Tuning a helical minibinder against a Bacillota cupin protein

The starting design is a 74-residue, three-helix minibinder that rests its first and third helices against a cupin type-1 domain-containing protein from Bacillota. Every structure and binding change here is predicted and scored by computer, not measured.

Target sequence: MPDMQSLEAADGVTLHPFFGQQVMISYVTFAPNAVAPLHQHPQEQITYVIKGRLEFEVGDKKQVIGEGDAVTIPRNVPHGAVALEEGAVCIDTFAPPREAFKELMNKEKGQ

Starting design: MSEQEEAEFILEMLGAMDQFPEAAEELPDDEFLDYIKDKKEQVRRVAKKGGKKAKKVVDVYMEMLLKKFKKLKK

This is the structural model for those sequences.
Amino acid sequence: MPDMQSLEAADGVTLHPFFGQQVMISYVTFAPNAVAPLHQHPQEQITYVIKGRLEFEVGDKKQVIGEGDAVTIPRNVPHGAVALEEGAVCIDTFAPPREAFKELMNKEKGQ
Amino acid sequence: MSEQEEAEFILEMLGAMDQFPEAAEELPDDEFLDYIKDKKEQVRRVAKKGGKKAKKVVDVYMEMLLKKFKKLKK
């Protein structure tokens, strides 16, 4: 992987975005027990767990997902995640790409 | 603002930044101006409570709002 700028979305939750034209991924690391609070965005999302476990909330439903599991999040559906005591690593896929991430990464460079 | 509250704010603002193009397409120009003014006030109130990360996200969001406003005025 090239040296890519990271974004800290929450304490213990770090994102490394990679942008395509119509899709993107974000490599996400969660420290033990780290919380990504409920949020939403217009992009459809798929989260695939690489390592560890996440208690994942989509809409009204919660489930614990682990290595090899995936979850889909429709457009503008509230979702969040809490890593368990071993932490977690996942890939978030977004379509279309998260323009907010592009804007934040550009601001960091202009600092 | 607590670390949890700051994370909630940051994630909410990132989602709002991504919603902005759709909001602009749905509103007449005068209603969009009111939307921009209302969002600026909401964001400023929250930013006064936040730390460095929250302030940076606020600055980026405000720049996006101003760019869209200028395009609509043309």
């Amino acid at each position: 992987m090239p040296d890519m700028q990271s974004l800290e979305a929450a304490d213990g939750v770090t994102l490394h975005p990679f942008f395509g034209q119509q899709v993107m991924i974000s490599y996400v690391t969660f420290a033990p027990n780290a919380v990504a609070p409920l949020h939403q965005h217009p992009q459809e999302q798929i989260t695939y767990v690489i390592k560890g476990r996440l208690e994942f909330e989509v809409g009204d439903k919660k489930q614990v997902i682990g290595e090899g599991d995936a979850v889909t999040i429709p457009r503008n559906v509230p979702h969040g995640a809490v890593a368990l005591e071993e932490g977690a690593v996942c890939i978030d896929t977004f379509a279309p790409p998260r323009e907010a991430f592009k804007e934040l990464m550009n601001k960091e460079k202009g600092q | 603002m607590s670390e949890q509250e700051e994370a909630e704010f940051i994630l909410e603002m990132l989602g709002a930044m991504d919603q902005f193009p759709e909001a602009a397409e749905e509103l007449p120009d005068d209603e969009f101006l009111d939307y921009i003014k209302d969002k600026k006030e909401q964001v400023r109130r929250v930013a006064k409570k936040g730390g460095k990360k929250a302030k940076k996200v606020v600055d980026v969001y405000m720049e996006m709002l101003l760019k869209k406003f200028k395009k609509l005025k043309k």

On binder helix 1, A7, E8 and L11 gather around target P37, while L14 and M17 lie against the target helix bearing A100, E103 and L104. Binder D18 forms a salt bridge with target R98 and hydrogen bonds to Q43 and the backbone of E99 and A100. On binder helix 3, V57 and V60 cover target L104, with K56 pairing with target E108 and E63 with target K107.

1. Swapping K to L at position 53, K to R at 56 and F to K at 69 leaves predicted affinity about the same. The first two swaps remove salt bridges to target E8 and E108, and R56 lies against target L104 instead, so those bridges seem dispensable. Position 69 has no lasting target contact. The starting design stays.

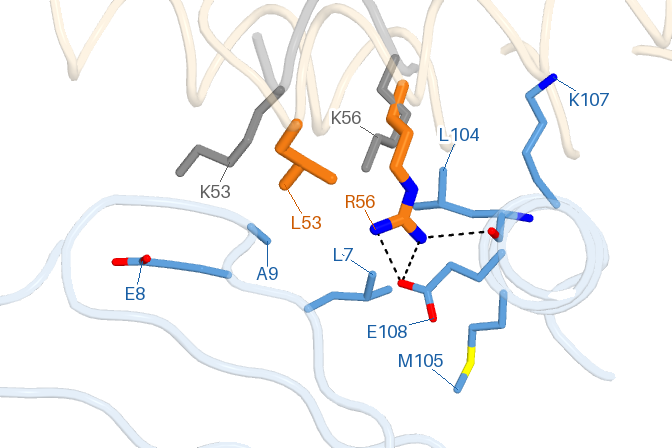
K to R at 56 and K to L at 53, with old side chains gray, new ones orange, and target residues, including E8, L104 and E108, blue. Each close-up shows one of several predicted models, with close polar atoms joined by dashes; some don't hold up in repeat predictions, and the text doesn't count them.

2. With E to I at position 3, D to Q at 18 and E to Q at 63, predicted affinity decreases sharply. The variant cannot be placed reliably, so its contacts are unknown. Neutral glutamines cannot keep the salt bridges to target R98 and K107, and I suspect the heavily connected D18 is the greater loss.

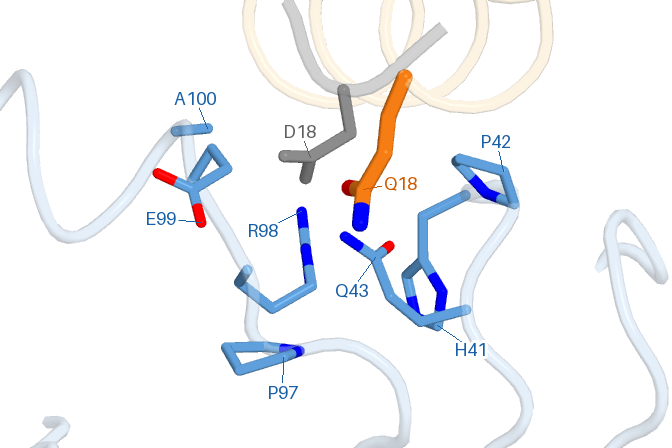
D to Q at 18, laid onto the earlier pose beside target Q43, R98, E99 and A100.

3. Changing E to I at position 8, D to I at 18 and E to K at 22 is predicted to diminish binding greatly. No trustworthy pose emerges. An isoleucine side chain cannot make the hydrogen bonds of D18, and K22 would put a positive charge by target R75, formerly the partner of E22. Either could be responsible.

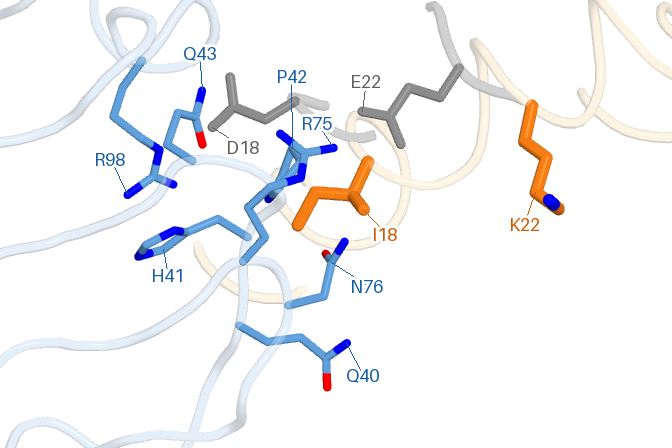
D to I at 18 and E to K at 22, overlaid on the earlier pose near target Q43, R75 and R98.

4. The variant with L to H at position 14, K to S at 56 and V to A at 60 is about level by the score and is not kept. H14 meets target F101 and L104, where leucine met A100 and L104. S56 and A60 only graze the target, which suggests helix 3 tolerates smaller side chains here.

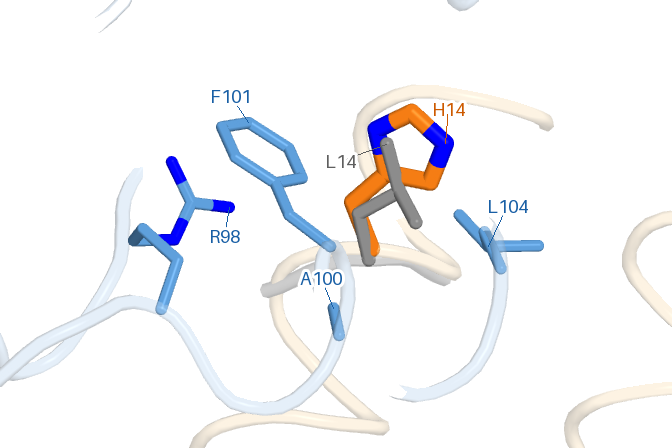
L to H at 14, with target A100, F101 and L104.

5. Predicted affinity decreases with Q to R at position 19, K to F at 56 and E to Y at 63. The old residues supply a hydrogen bond to target N76 and salt bridges to E108 and K107. Trading both bridges for bulky rings may be costly, but the pose is too uncertain to tell.

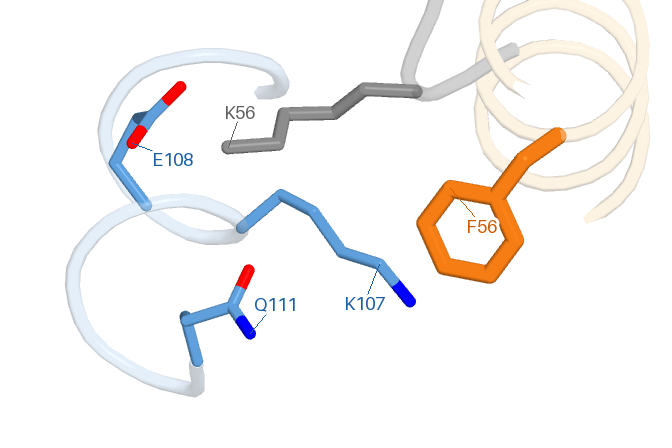
K to F at 56, placed on the earlier pose near target K107 and E108.

6. Swapping E to D at position 6, L to F at 11 and V to A at 46 makes little difference to predicted binding. F11 keeps the leucine's contacts with target A36, P37 and H39 and adds A9, while binder L14 loses target L104. Positions 6 and 46 lie off the interface. The starting design remains the best design so far.

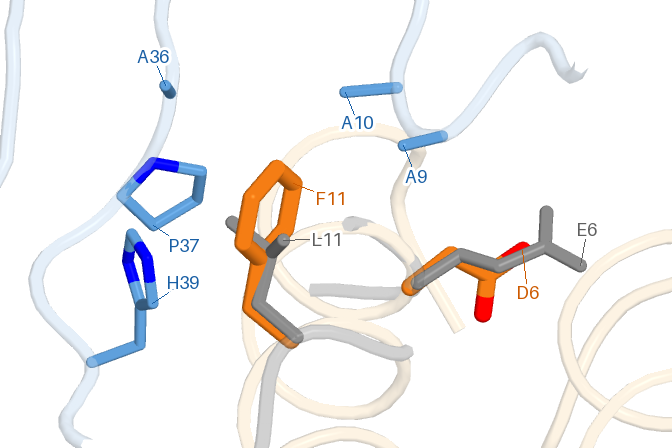
L to F at 11 and E to D at 6, with target A9, A36, P37 and H39.

7. Together, M to I at position 17 and P to Y at 21 are far inferior by the score. M17 rests on target A100 and E103 in the starting design, and P21 has no regular partner. The variant has no dependable pose, so contacts do not explain the drop or assign it to either swap.

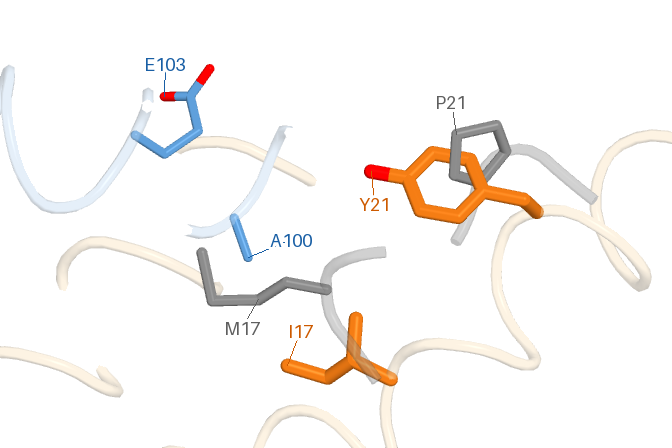
P to Y at 21 and M to I at 17, laid onto the earlier pose by target A100 and E103.

8. For D to Y at position 18, E to R at 63 and K to Y at 67, predicted affinity decreases steeply, with no reliable placement. Tyrosine probably suits the aspartate's polar niche poorly, and R63 would face the like-charged target K107. Three different replacements for D18 have now accompanied large losses, though always alongside other swaps.

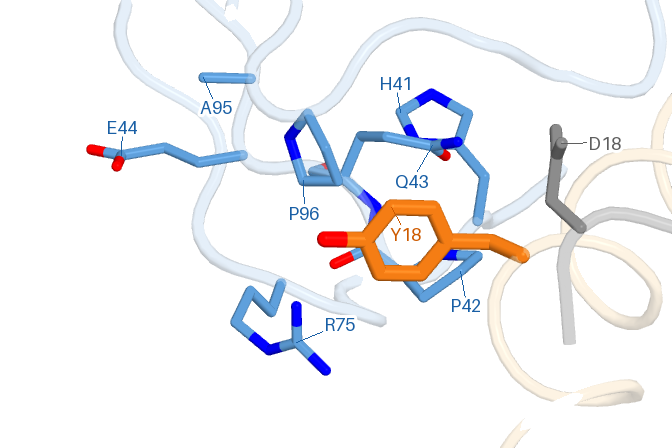
D to Y at 18, overlaid on the earlier pose among target H41, P42, Q43 and R75.

9. Changing E to H at position 3, V to K at 60 and E to Q at 63 is predicted to diminish binding severely. The new contacts are uncertain, but V60 normally nestles among target E103, L104 and K107. A lysine there would plausibly crowd a charge against L104 and K107 just as the balancing E63 disappears.

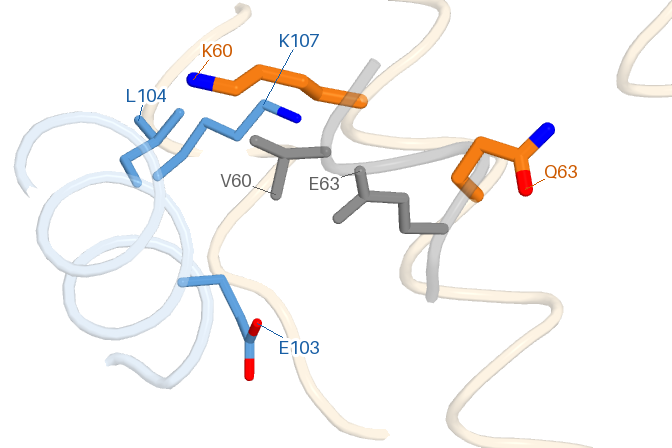
V to K at 60 and E to Q at 63, placed on the earlier pose against target E103, L104 and K107.

10. The combination of A to H at position 7, K to R at 53 and M to L at 64 is inferior by the score. Binder A7 sits against target A10 and P37, where a polar ring may fit badly. The other swaps are conservative, but without a credible pose, blaming histidine is a guess.

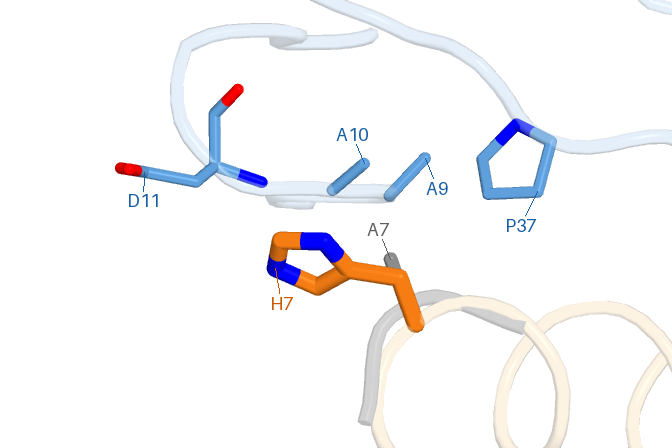
A to H at 7, with target A10, D11 and P37.

11. With E to D at position 3 and M to K at 64, predicted affinity decreases greatly. The binder's placement is unresolved. Position 3 keeps its negative charge, so the likelier cause is losing the nonpolar M64 that lies against target E103, even though lysine could in principle pair with that glutamate.

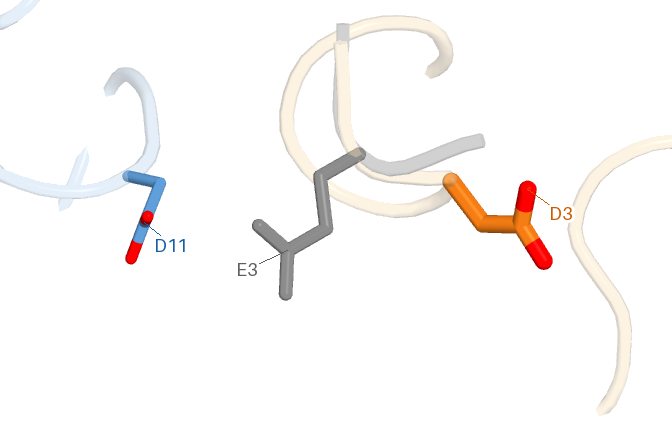
E to D at 3, laid onto the earlier pose next to target D11.

12. Swapping L to F at position 11, L to M at 14 and K to R at 67 is predicted to boost binding. F11 again reaches target A9, and the flexible M14 adds target F101 to A100 and L104. R67 turns a glancing contact with target E103 into a salt bridge. Since F11 brings no net gain in variant 6, M14, R67 or the combination probably matters. All three carry forward.

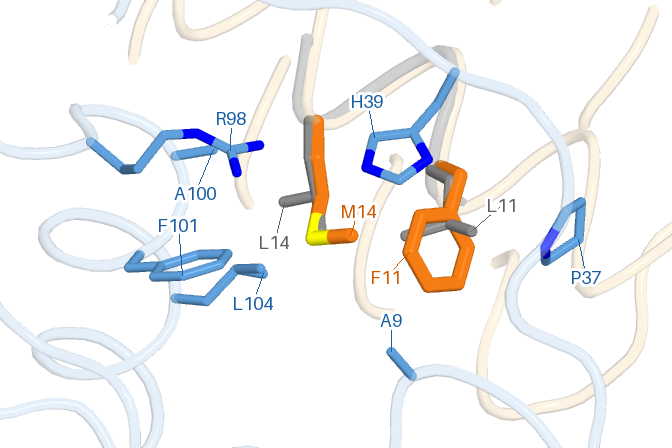
L to F at 11 and L to M at 14, with target A9, P37, H39, F101 and L104.

13. On the best design so far, a lone swap of P to Y at position 21 increases predicted affinity. Proline only brushes target E99, whereas tyrosine lies against E99 and E103 and hydrogen bonds to E103. Removing a proline may also steady helix 1. Y21 is kept, and the loss in variant 7 evidently depends on the residues around it.

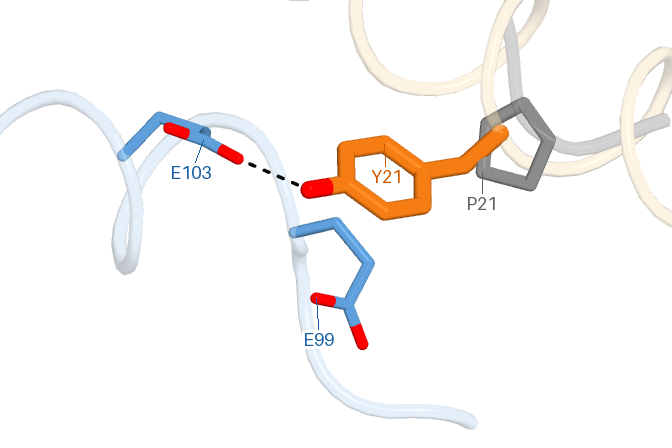
P to Y at 21, with target E99 and E103.

14. The variant with Q to D at position 19 and M to L at 64 is superior by the score, and both swaps carry forward. The contacts do not show why. D19 loses the hydrogen bond to target N76 and most contact with P42, while L64 touches target E103 as methionine did. Binder M17 shifts from target E103 to L104.

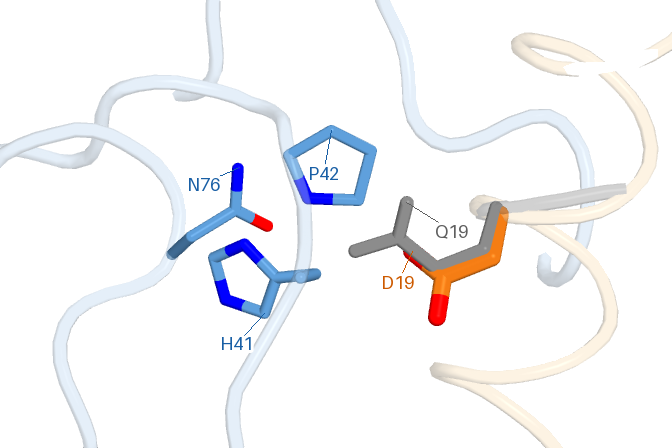
Q to D at 19, with target H41, P42 and N76.

15. Predicted affinity increases with M to I at position 17, E to A at 22 and G to A at 50. I17 keeps target A100 but loses L104, and A22 trades a salt bridge with target R75 for contact with P42. Position 50 is in a loop off the interface. Compact nonpolar side chains may seat helix 1 better in this background, though no swap is isolated. This becomes the best design so far.

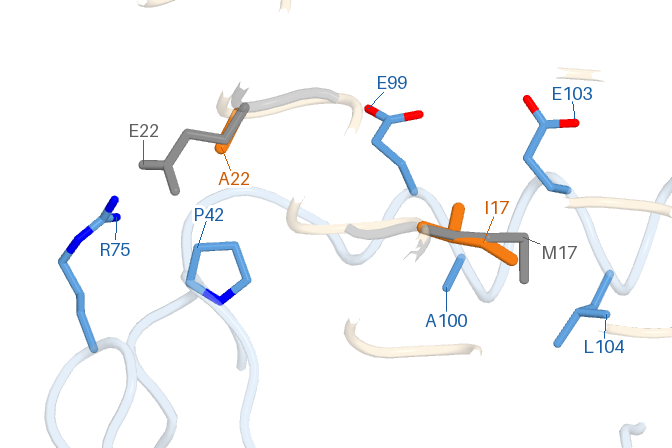
M to I at 17 and E to A at 22, with target P42, R75, A100 and L104.

16. Changing E to Y at position 3, A to V at 7 and D to S at 19 leaves predicted affinity essentially unchanged. Y3 replaces a like-charge encounter with target D11 with hydrogen bonds, V7 adds target A10, and S19 only skims target P42. Extra contacts need not add up to a gain, and the swaps are not kept.

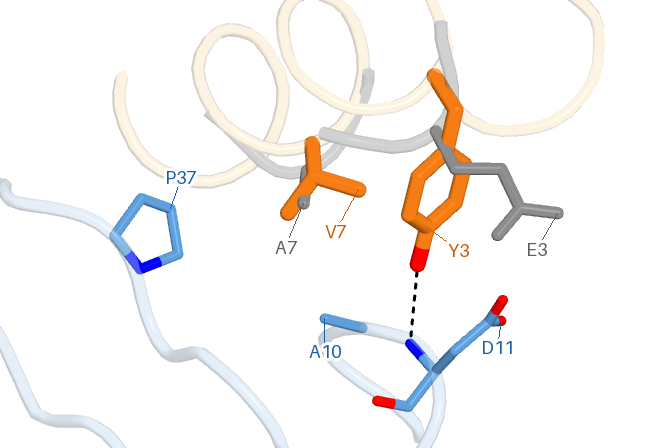
E to Y at 3 and A to V at 7, with target A10, D11 and P37.

17. Swapping D to A at position 34, Q to I at 42 and K to R at 53 is predicted to diminish binding. K53 by now has no lasting target contact, and R53 merely grazes target E8 through D11. Positions 34 and 42 are on helix 2, off the interface. Contacts explain little here, though an effect on the binder's own fold is possible.

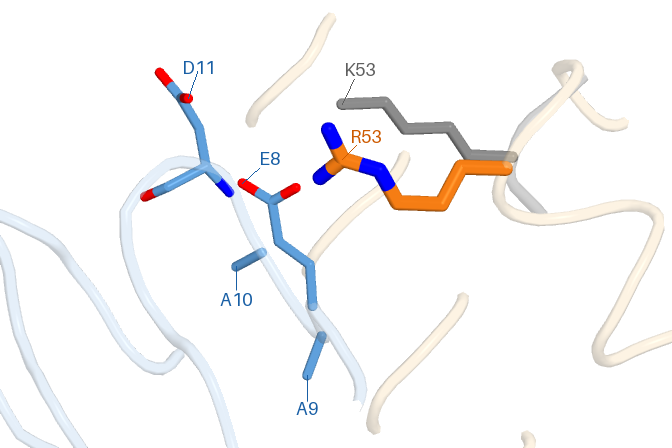
K to R at 53, with target E8, A9, A10 and D11.

18. The variant with I to P at position 10, E to R at 26 and V to E at 60 is far inferior by the score. E60 loses the valine's hold on target E103 and L104 and scarcely reaches K107. Binder V57 also leaves target L104, K56 loses its bridge to target E108, and A7 leaves target P37. A charge on a nonpolar patch and a proline within helix 1 are both plausible causes.

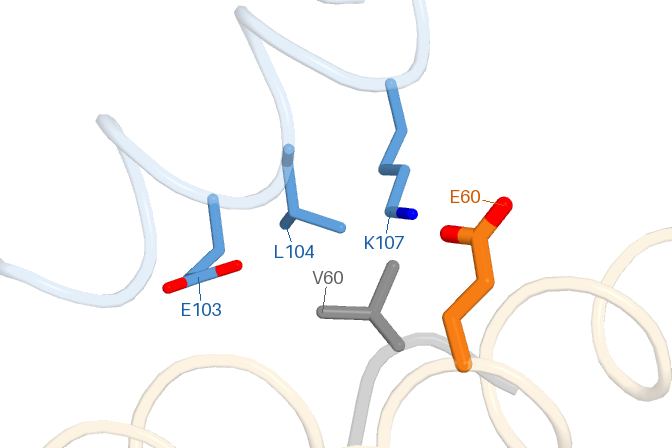
V to E at 60, with target E103, L104 and K107.

The overall best is variant 15, which accumulates the swaps of variants 12 through 15. It is far superior to the start by the score, and its interface is predicted with confidence.

Final design: MSEQEEAEFIFEMMGAIDDFYAAAEELPDDEFLDYIKDKKEQVRRVAKKAGKKAKKVVDVYMELLLRKFKKLKK

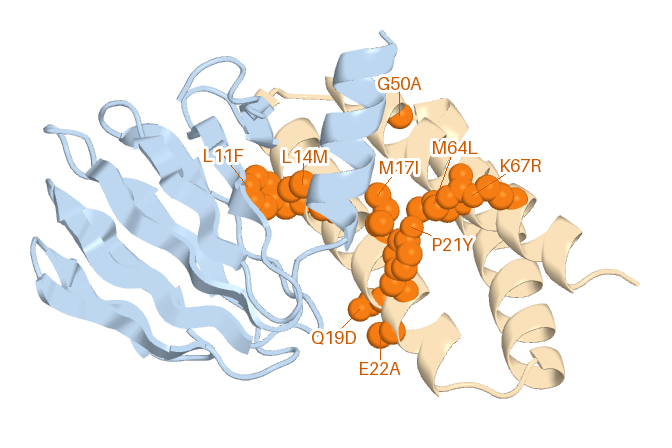
The final complex, with the target pale blue, the binder pale orange and side chains that differ from the start as orange spheres.

For this target, the predictions favor an aspartate at binder position 18, where one short acidic side chain engages target R98, Q43 and the backbone of E99 and A100. Along the same helix they favor nonpolar packing: F11 by target P37 and H39, M14 on target F101 and L104, I17 on target A100 and A22 on target P42. Tyrosine at 21, bonding to target E103, is the only gain traced to a single swap.

On helix 3, they favor uncharged, nonpolar residues at 57, 60 and 64, with E63 and R67 nearby to pair with target K107 and E103. The things to avoid, all inferred from combined swaps, are replacing D18, putting a charge at 60 or lysine at 64, and probably adding proline to helix 1. Every variant that replaces E63 also fares worse, so it is prudent to keep. Context matters too, since I17 and Y21 together are predicted to diminish binding sharply in the starting design, yet both belong to the best one.